# Designing a minibinder against PhnG

The target was the phosphonate C-P lyase system protein PhnG from Desulfobulbaceae.

Target sequence: MQIKRENLNDLLQEIAREDVQHLADRISRRAVIHILQHSTQHTLLVPVFDPVSQSRFYSGEALVTSAVVQVNGCNGWAMVMDDQPELALAIAVLDGAWGAVLFREDIARLVQQGIRSRTLTRQRQQNEVAATEVNFDLL

Starting binder: DSDDDDDEEAEEMLAEVRKQLRKDIKKAQKRIKKASPEERRIFVKSLAKLQGEIKDEYGDKLDMAEVFEMLLELVEAIAAEGQ

A model of the two together, with the target as the first chain:
């Protein structure tokens, strides 16, 4: 499976926060890091439409934290769920490092960790469906 | 200098990206049926994926900080339209 940079932000949030932060610290010691936007909280309005009542109302907001950096001149970006300023900065550093072709092997290891976790979840769900089909043999 | 054509192409790409983001953000909002914590996570992940897709496709050609600001503006504008 090819690791796509567009999926880094999502996959890195599936991994233990400490592992992501540790790698970001290692990168920061060996690369030139400029913070273009310090970790900043945003509130995203999530309108909910009820098709039965045909009305719309605010029933939720999503709090996110974003950060923007440069790693050796390459832009890195992150947006993470909730108020997590350290994680947002760490993921932005990993994203920038990936673009700068730094620590890609280490980053890929963390991303594959996230892919394995998602794959195991999907396999469990798929096995439940497949077991049902096989047991009945209803073709 | 001779870079004027490149600047015009970049602005045309940004306009196309804005159209694409607006459409996809609206689609992501339609998937949200309740404001549960899980559905908020799905929405945030969808937005982050959209930014990542643009970065993968246009990252060498566009200012990605500008694209991110555009995404945030569109989310707010579309949410305000839903009022």
């Amino acid at each position: 499976m090819q690791i796509k940079r567009e999926n880094l932000n999502d996959l890195l949030q599936e991994i233990a926060r400490e592992d992501v932060q540790h790698l970001a610290d290692r990168i920061s010691r060996r690369a030139v890091i400029h913070i273009l936007q310090h970790s900043t909280q945003h509130t995203l309005l999530v309108p909910v439409f009820d098709p039965v009542s045909q009305s719309r109302f605010y029933s939720g907001e999503a709090l996110v934290t974003s950060a923007v950096v440069q790693v050796n001149g390459c832009n890195g970006w992150a947006m993470v769920m909730d108020d997590q300023p350290e994680l947002a900065l760490a993921i932005a550093v990993l994203d920038g490092a990936w673009g700068a072709v730094l620590f890609r092997e280490d980053i890929a290891r963390l991303v594959q960790q996230g892919i394995r976790s998602r794959t195991l979840t999907r396999q469990r769900q798929q096995n439940e469906v497949a077991a049902t089909e096989v047991n009945f043999d209803l073709l | 200098d001779s870079d004027d054509d490149d600047d015009e192409e970049a602005e045309e790409m940004l306009a196309e990206v804005r159209k694409q983001l607006r459409k996809d953000i609206k689609k992501a909002q339609k998937r949200i049926k309740k404001a549960s914590p899980e559905e908020r996570r799905i929405f945030v992940k969808s937005l982050a994926k959209l930014q990542g897709e643009i970065k993968d496709e246009y990252g060498d050609k566009l200012d990605m900080a500008e694209v991110f600001e555009m995404l945030l503006e569109l989310v707010e504008a579309i949410a305000a339209e839903g009022q």

All structures and binding outcomes here were computed, not measured.

## Helix 2 and the neighboring loops

Trial 1 introduced Ile32Ala/Lys33His/Lys34Leu/Arg40Leu into the binder. Loop residue Ile32 had rested on target Val46, the lysines had grazed target Val48, and Arg40 in helix 2 had hydrogen-bonded to the backbone of target Glu61. After these mutations, the binder was predicted to hold on more loosely than the running best, then the starting design. No reliable pose emerged. Leucine's side chain cannot donate a hydrogen bond and alanine covers less surface, so either may have contributed.

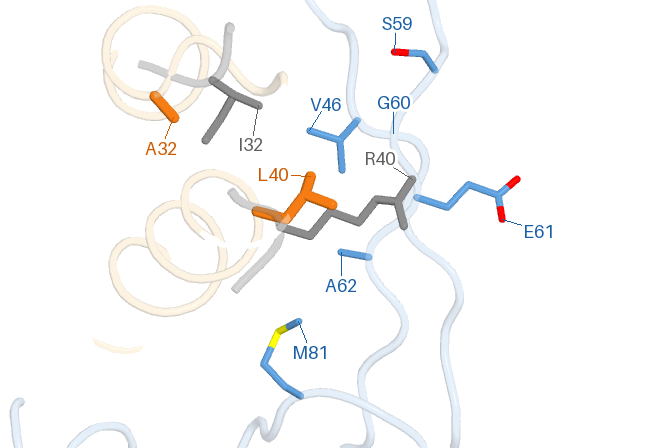
Arg40Leu and Ile32Ala near target Val46, Glu61 and Ala62, with old side chains gray, new ones orange and target residues blue. Each close-up shows one of several predicted models, with close polar atoms joined by dashes; the text goes by what most predictions agree on, which may be fewer bonds.

Trial 2 tested Gln51Glu/Asp63Glu/Gly82Ser. Binder Gln51 had lain against target Trp77, Asp63 had brushed target Asn75, and Gly82 had no regular partner. The variant seemed, by prediction, to bind less strongly. Its placement was again uncertain, although a charge against the tryptophan ring was a plausible liability.

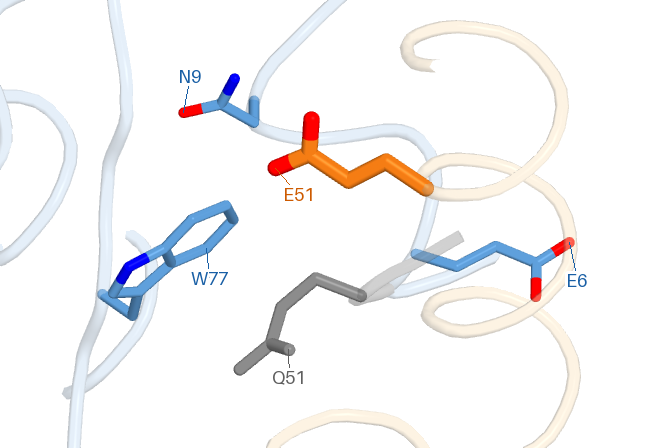
Gln51Glu near target Glu6, Asn9 and Trp77, with the variant laid onto the earlier pose.

Trial 3 combined Ile32Pro/Lys45Val/Ala48Asn/Ala79Gln. Binder Lys45 had formed salt bridges with target Asp10 and Glu14, while Ile32, Ala48 and Ala79 had touched target Val46, Asn9 and Trp77, and Leu45, respectively. The predicted hold loosened. Without a trustworthy pose, crowding by the larger polar residues at the two alanine sites remained only a guess.

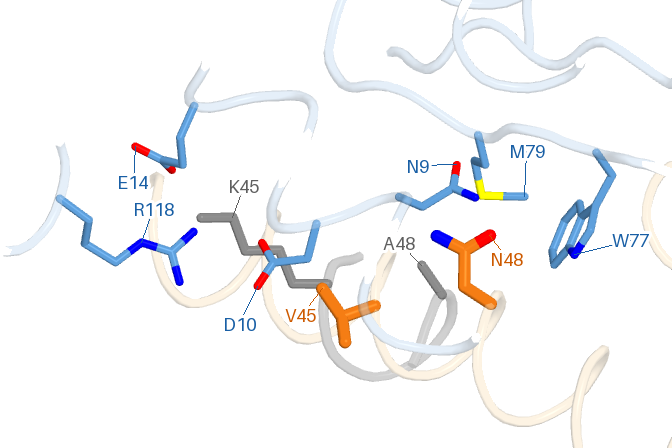
Ala48Asn and Lys45Val near target Asn9, Asp10, Glu14 and Trp77.

## The binder helices across the target's strands

Trial 4 introduced Pro37Arg/Gln51Met/Asp60His/Ala65Leu. Binder Pro37 had grazed target Met81, Gln51 had met target Trp77, and the other two had no steady contacts. Grafting these mutations onto the running best improved its predicted grip, and all were carried forward. Arg37 formed a salt bridge with target Asp82, Met51 stayed against Trp77, and Leu65 in helix 3 reached target Val68; His60 remained free. The new charge pair and the added nonpolar surface could both have helped.

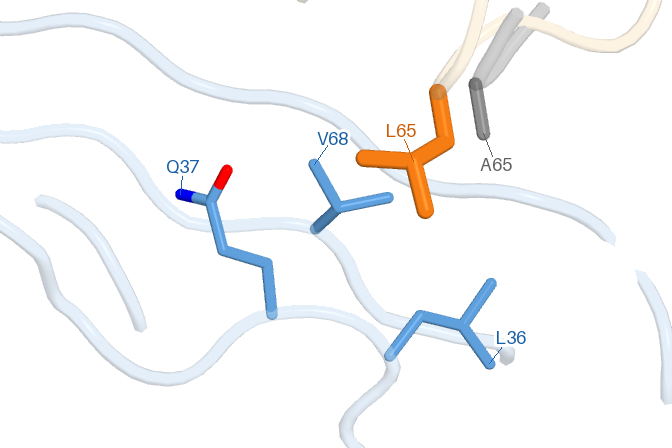
Ala65Leu beside target Leu36, Gln37 and Val68.

Trial 5 tested Arg40Lys/Glu53Arg/Gly82Met. Binder Arg40 had bonded to the target Glu61 backbone, Glu53 had skimmed target Glu6, and Gly82 had skimmed target Arg56 and Tyr58. The variant was predicted to associate more readily and became the running best. Lys40 preserved the hydrogen bond and lay along target Glu61 and Ala62, Arg53 paired with Glu6, and Met82 settled against target Pro47 and Arg56. Replacing an acid near an acid with a base, and adding a side chain where glycine had none, were both likely benefits.

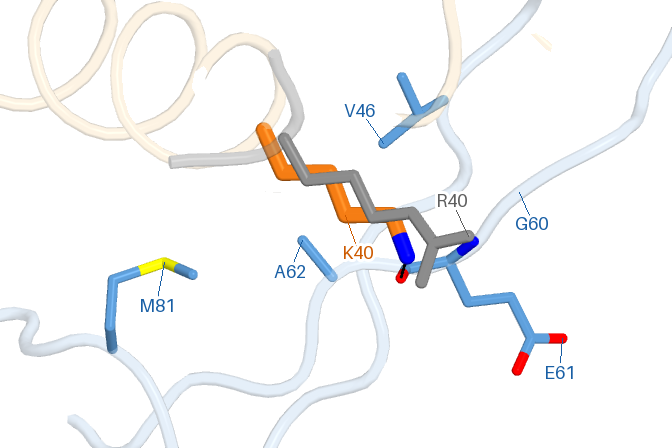
Arg40Lys beside target Gly60, Glu61 and Ala62.

Trial 6 made Ile32Ala/Arg37Lys/Phe68Met. Binder Ile32 had made a backbone hydrogen bond to target Arg56, Arg37 had paired with target Asp82, and Phe68 had covered target Ser66, Trp77 and Met79. Afterward, the modeled binder held on far more loosely. Ala32 only grazed target Pro47, Lys37 found no stable partner, and Met68 touched target Val68 in place of Met79. Each site had given up an interaction, so the cost may have been shared.

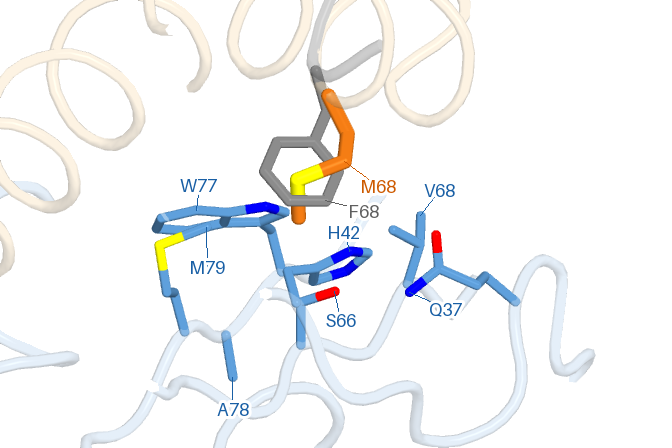
Phe68Met among target Ser66, Val68, Trp77 and Met79.

Trial 7 introduced Ala48Thr/Lys55Arg/Met64Ser. Binder Ala48 had sat against target Asn9 and Trp77, Lys55 had paired with target Asp95 beside target Arg5, and Met64 had leaned on target Asn75. Predicted binding was much weaker. The pose shifted, and Thr48 met target Met79 instead of Trp77. Arg55 kept the salt bridge and Ser64 hydrogen-bonded to Asn75, but these apparently could not offset the disturbed packing.

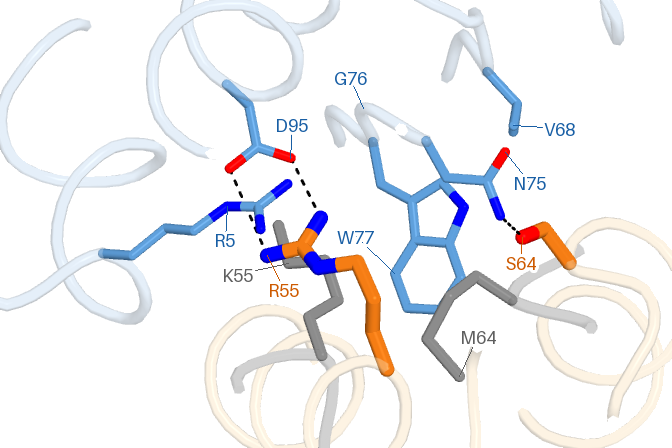
Lys55Arg and Met64Ser near target Arg5, Asn75, Trp77 and Asp95.

## The charged edge and the surface around Trp77

Trial 8 tested Arg22His/Gln29Met/Lys45Glu. In binder helix 1, Arg22 had no lasting contact, while Gln29 had touched target Pro47 and bonded through its backbone to target Arg56. Lys45 had paired with target Asp10 but lay near target Arg118. The predicted hold tightened, and this variant became the running best. His22 stayed free and Met29 retained both contacts. Glu45 paired with Arg118 but now faced the like charges of target Asp10 and Glu14. With that trade ambiguous, a more hydrophobic residue against Pro47 was an equally plausible explanation.

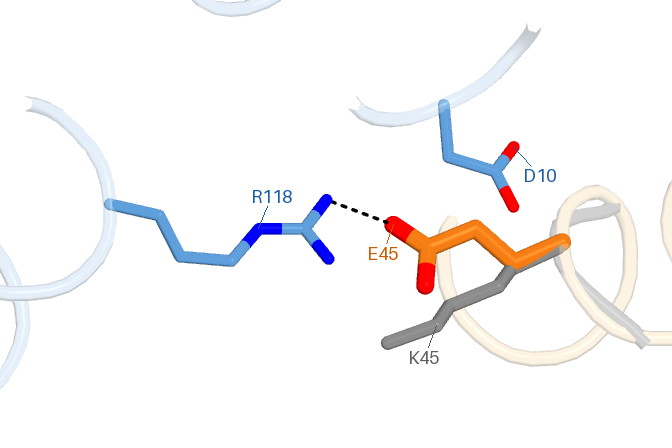
Lys45Glu beside target Asp10 and Arg118.

Trial 9 combined Ala35Glu/Ala48Ile/Met64Ser/Leu65Phe. Binder Ala35 had brushed target Val48, Ser59 and Gly60; Ala48 had touched target Asn9 and Trp77; and Met64 and Leu65 had met target Asn75 and Val68, respectively. These mutations greatly loosened the predicted grip. Glu35 reached Gly60, but Ile48 exchanged Trp77 for target Asp10 and Met79, Ser64 and Phe65 made only glancing contacts, and the Glu45 salt bridge disappeared. Extra bulk at position 48 may have disturbed helix 2 while helix 3 lost support.

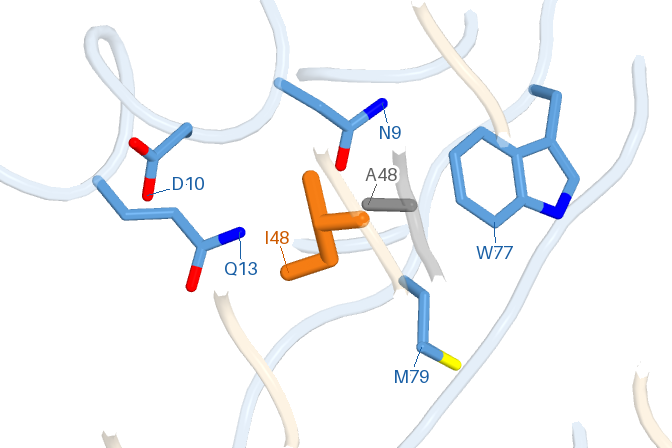
Ala48Ile near target Asn9, Asp10, Trp77 and Met79.

Trial 10 made Lys40Pro/Met64His. Binder Lys40 had bonded to the target Glu61 backbone, and Met64 had rested on target Asn75. The variant was expected to associate far less readily. It could not be placed with confidence. Proline cannot supply that hydrogen bond and tends to distort helices, making it a likely, though unisolated, cause.

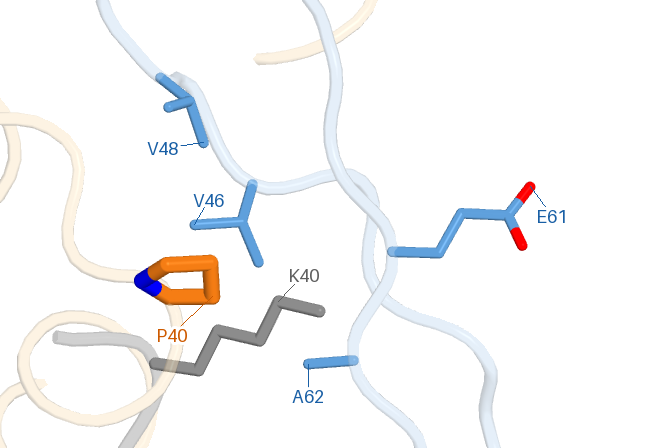
Lys40Pro near target Val46, Glu61 and Ala62.

Trial 11 introduced Gly59Phe/Phe68Tyr/Gln83Asn. Binder Gly59 had grazed target Asn75, Phe68 had contacted target His42, Ser66, Trp77 and Met79, and Gln83 had touched target Tyr58. The resulting binder was predicted to hold on much more loosely. Yet Phe59 reached target Cys74 and Asn75, while Tyr68 and Asn83 added hydrogen bonds to Ser66 and Tyr58, respectively. Although binder Ala79 left target Leu45, the contacts did not explain so large a decline.

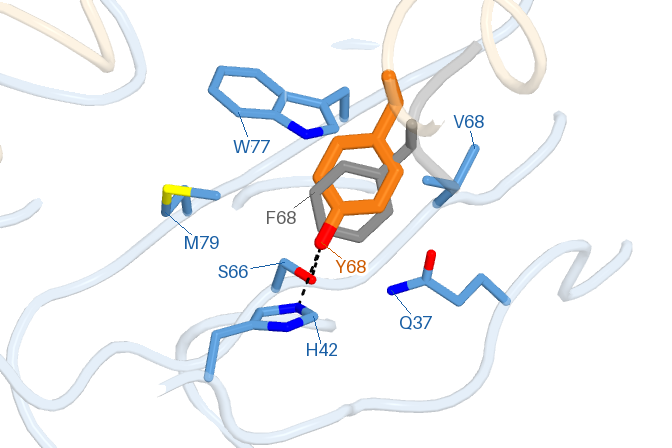
Phe68Tyr among target His42, Ser66, Trp77 and Met79.

Trial 12 tested Glu45Gln/Leu62Tyr/Ala79Gly. Binder Glu45 had paired with target Arg118 near target Asp10, Leu62 had skimmed target Asn75, and Ala79 had met target Leu45 and Pro47. Predicted binding seemed about as strong as before, and the running best was retained. Gln45 hydrogen-bonded to target Asn7 and the Glu6 backbone, Tyr62 made no steady contact, and Gly79 kept only slight contact with Leu45. Gains and losses probably balanced, and the Arg118 salt bridge appeared dispensable.

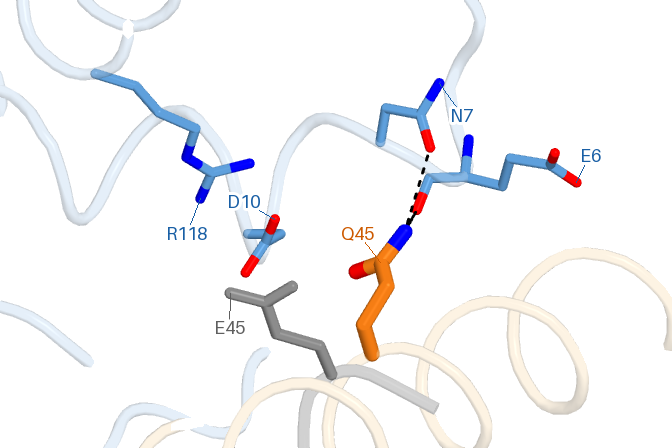
Glu45Gln near target Glu6, Asn7, Asp10 and Arg118.

Trial 13 combined Ala35Ile/Ala48Gly/Met51Lys/Arg53Ala. Binder Ala35 had grazed the target around Gly60, Ala48 and Met51 had shared target Trp77, and Arg53 had paired with target Glu6. The predicted hold loosened sharply. The binder adopted a different pose, with Gly48 and Lys51 disengaged, Ile35 brushing target Asn75 and Ala53 on target Met81. Losing the nonpolar cover over Trp77 may have helped unseat it.

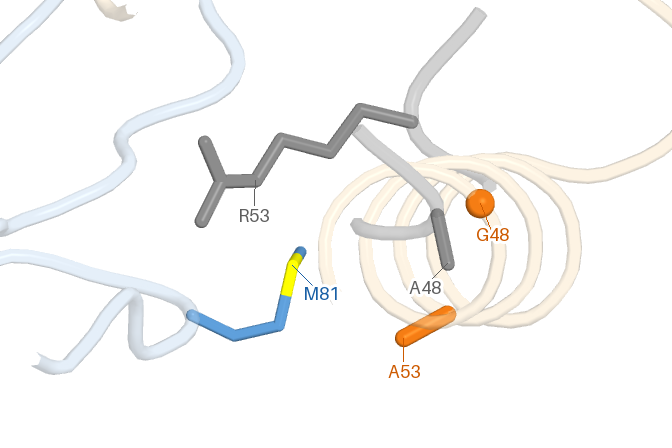
Ala48Gly and Arg53Ala with target Met81, the old binder laid onto the new pose.

Trial 14 made Val44Leu/Glu45Val/Gly59Asp. Binder Val44 had fitted against target Val64, Met79 and Met81, Glu45 had paired with target Arg118, and Gly59 had brushed target Asn75. These changes loosened the modeled grip. Leu44 kept the same partners, Val45 touched only target Asp10, and Asp59 still only brushed Asn75. The larger leucine thus gained no new partner, while valine may have suited the charged surroundings poorly.

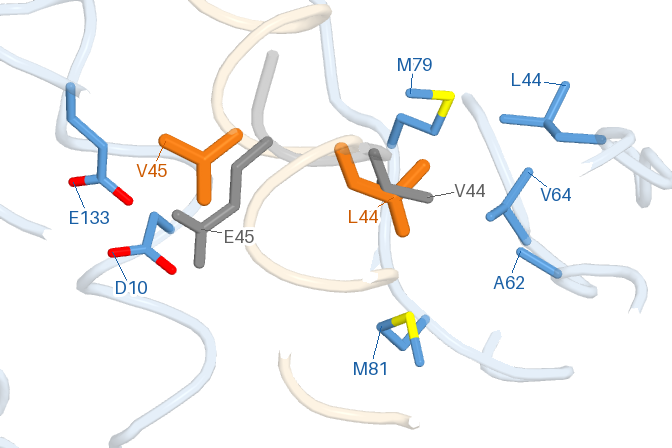
Val44Leu and Glu45Val near target Asp10, Val64, Met79 and Met81.

Trial 15 tested Ala48Ile/Val75Ile. Binder Ala48 had touched target Asn9 and Trp77, and Val75 had touched target Leu44. The variant was predicted to associate less readily. Ile75 kept its partner, but as in trial 9, Ile48 met target Asp10 and Met79 instead of Trp77, and binder Arg41 left target Met81. The repeated pattern suggested that isoleucine was too bulky at position 48.

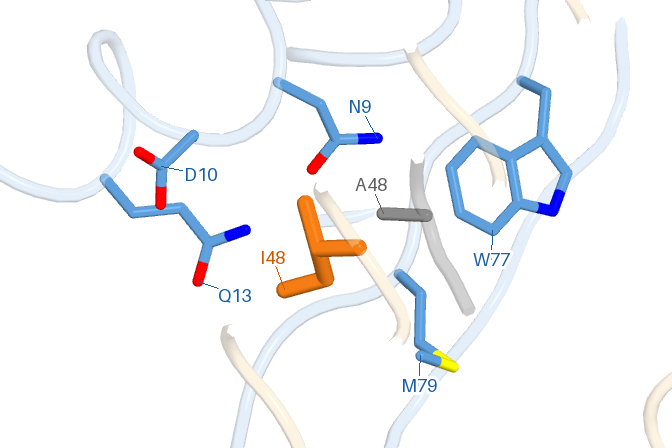
Ala48Ile beside target Asn9, Asp10, Trp77 and Met79.

## The ends of the helices and their cores

Trial 16 introduced Gly52Ala/Met64Ile. Binder Gly52 had skimmed target Glu6, and Met64 had leaned on target Asn75. Afterward, the binder was predicted to hold on more tightly, and both mutations were kept. Ala52 contacted Glu6 more fully, Ile64 reached target Val68 as well as Asn75, and binder Arg41 gained a salt bridge with target Asp10. Alanine's preference for helices and isoleucine's added nonpolar contact may both have contributed.

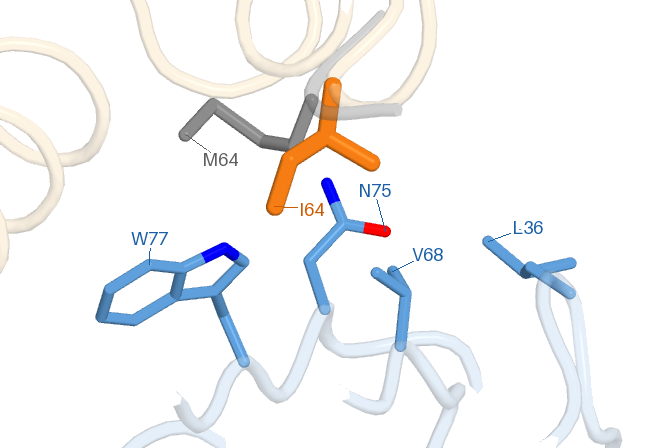
Met64Ile near target Leu36, Val68, Asn75 and Trp77.

Trial 17 made Met13Ala/Leu21Met in binder helix 1, where neither residue had a steady target contact. Computed binding seemed about as strong as that of the running best, which was retained. Neither replacement engaged the target, which probably explained the indifference.

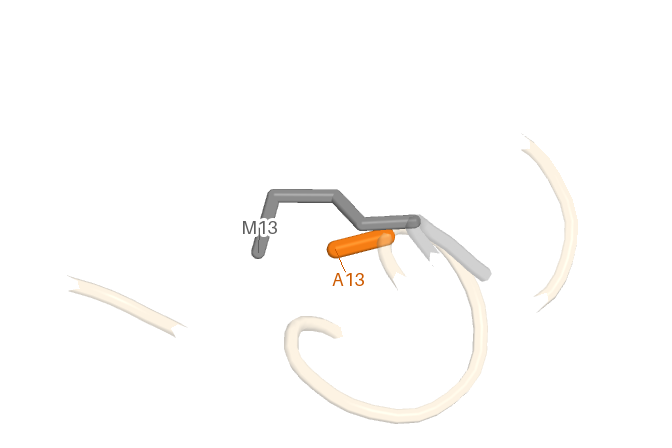
Met13Ala, with no target residue close enough to be drawn.

Trial 18 tested Glu45Asp/Met51Ala/Leu65Met. Binder Glu45 had lain against target Asp10, Met51 against target Trp77, and Leu65 against target Leu36 and Val68. The predicted hold loosened. All three replacements kept those partners, and Met65 added target Gln37, so the contacts offered little explanation. Alanine may simply have covered less of Trp77.

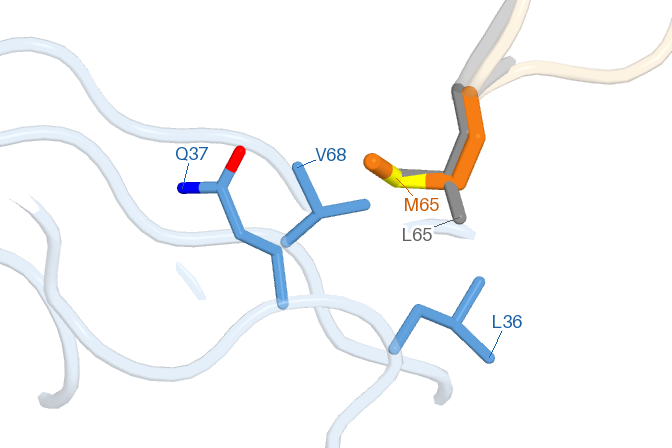
Leu65Met beside target Leu36, Gln37 and Val68.

Trial 19 combined Val44Gln/Glu45Asn/Ala52Arg. Binder Val44 had rested on target Met79 and Met81, Glu45 on target Asp10, and Ala52 on target Glu6. These mutations greatly weakened the predicted grip. Gln44 hydrogen-bonded to the Met79 backbone, Asn45 bonded to Asp10, and Arg52 paired with target Asp95 beside the like charge of target Arg5. However, the pose shifted, and binder Met29 and Ile32 left target Pro47 and Val46. Accommodating the longer polar side chains probably cost more than their bonds returned.

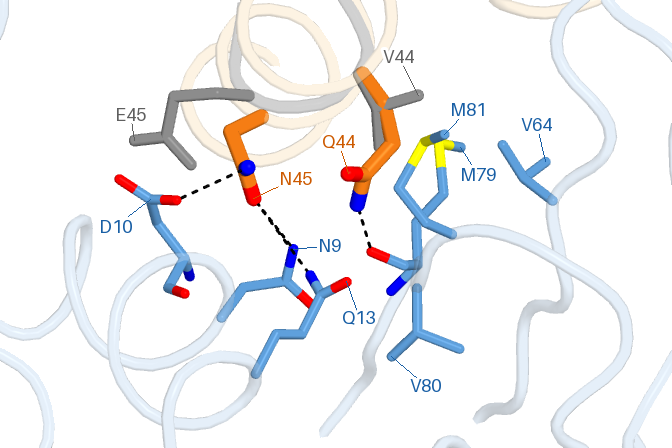
Val44Gln and Glu45Asn near target Asp10, Val64, Met79 and Met81.

## What the predictions favor on PhnG

The best design came from trial 16 and also carried the mutations of trials 4, 5 and 8. It was predicted to bind far more strongly than the starting design, with a confidently modeled interface.

Best binder: DSDDDDDEEAEEMLAEVRKQLHKDIKKAMKRIKKASREEKRIFVESLAKLMARIKDEYGHKLDILEVFEMLLELVEAIAAEMQ

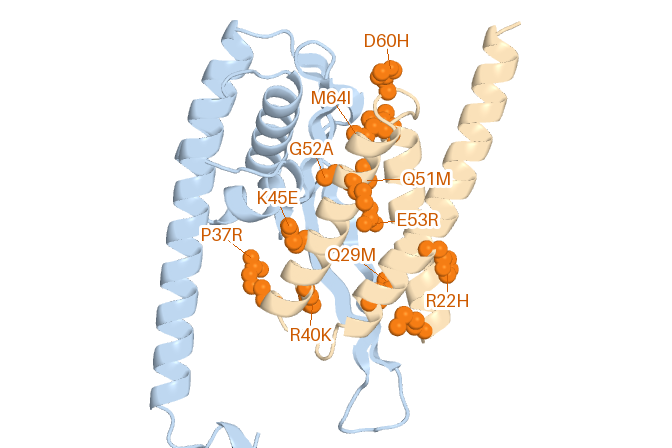
The final complex, with the target pale blue, the binder pale orange and side chains that differ from the start as orange spheres.

Because mutations were always tested in groups, preferences at individual positions remained inferences. The predictions favored closely fitted nonpolar side chains over the target's strands. Binder Val44 met target Met79 and Met81, while Ala48, Met51 and Phe68 surrounded target Trp77. Binder Ile64 and Leu65 covered target Val68, and Met29, Ile32, Phe43, Val75, Ala79 and Met82 lined the target stretch from Leu44 to Pro47.

Around this core, the models favored a basic hydrogen-bond donor at binder position 40 for the target Glu61 backbone, and a small alanine at 52 against target Glu6. Binder Arg37, Arg41 and Lys55 paired with target Asp82, Asp10 and Asp95, respectively. Glutamate or glutamine appeared acceptable at binder position 45, although the salt bridges of Glu45 and Arg53 did not persist in the best design.

The predictions argued against anything larger or smaller than alanine at binder position 48, a charge or alanine at 51, serine or histidine at 64, leucine or proline at 40, and the tested replacements for Ile32, Val44 and Phe68. New hydrogen bonds were not enough when the nonpolar fit was disturbed.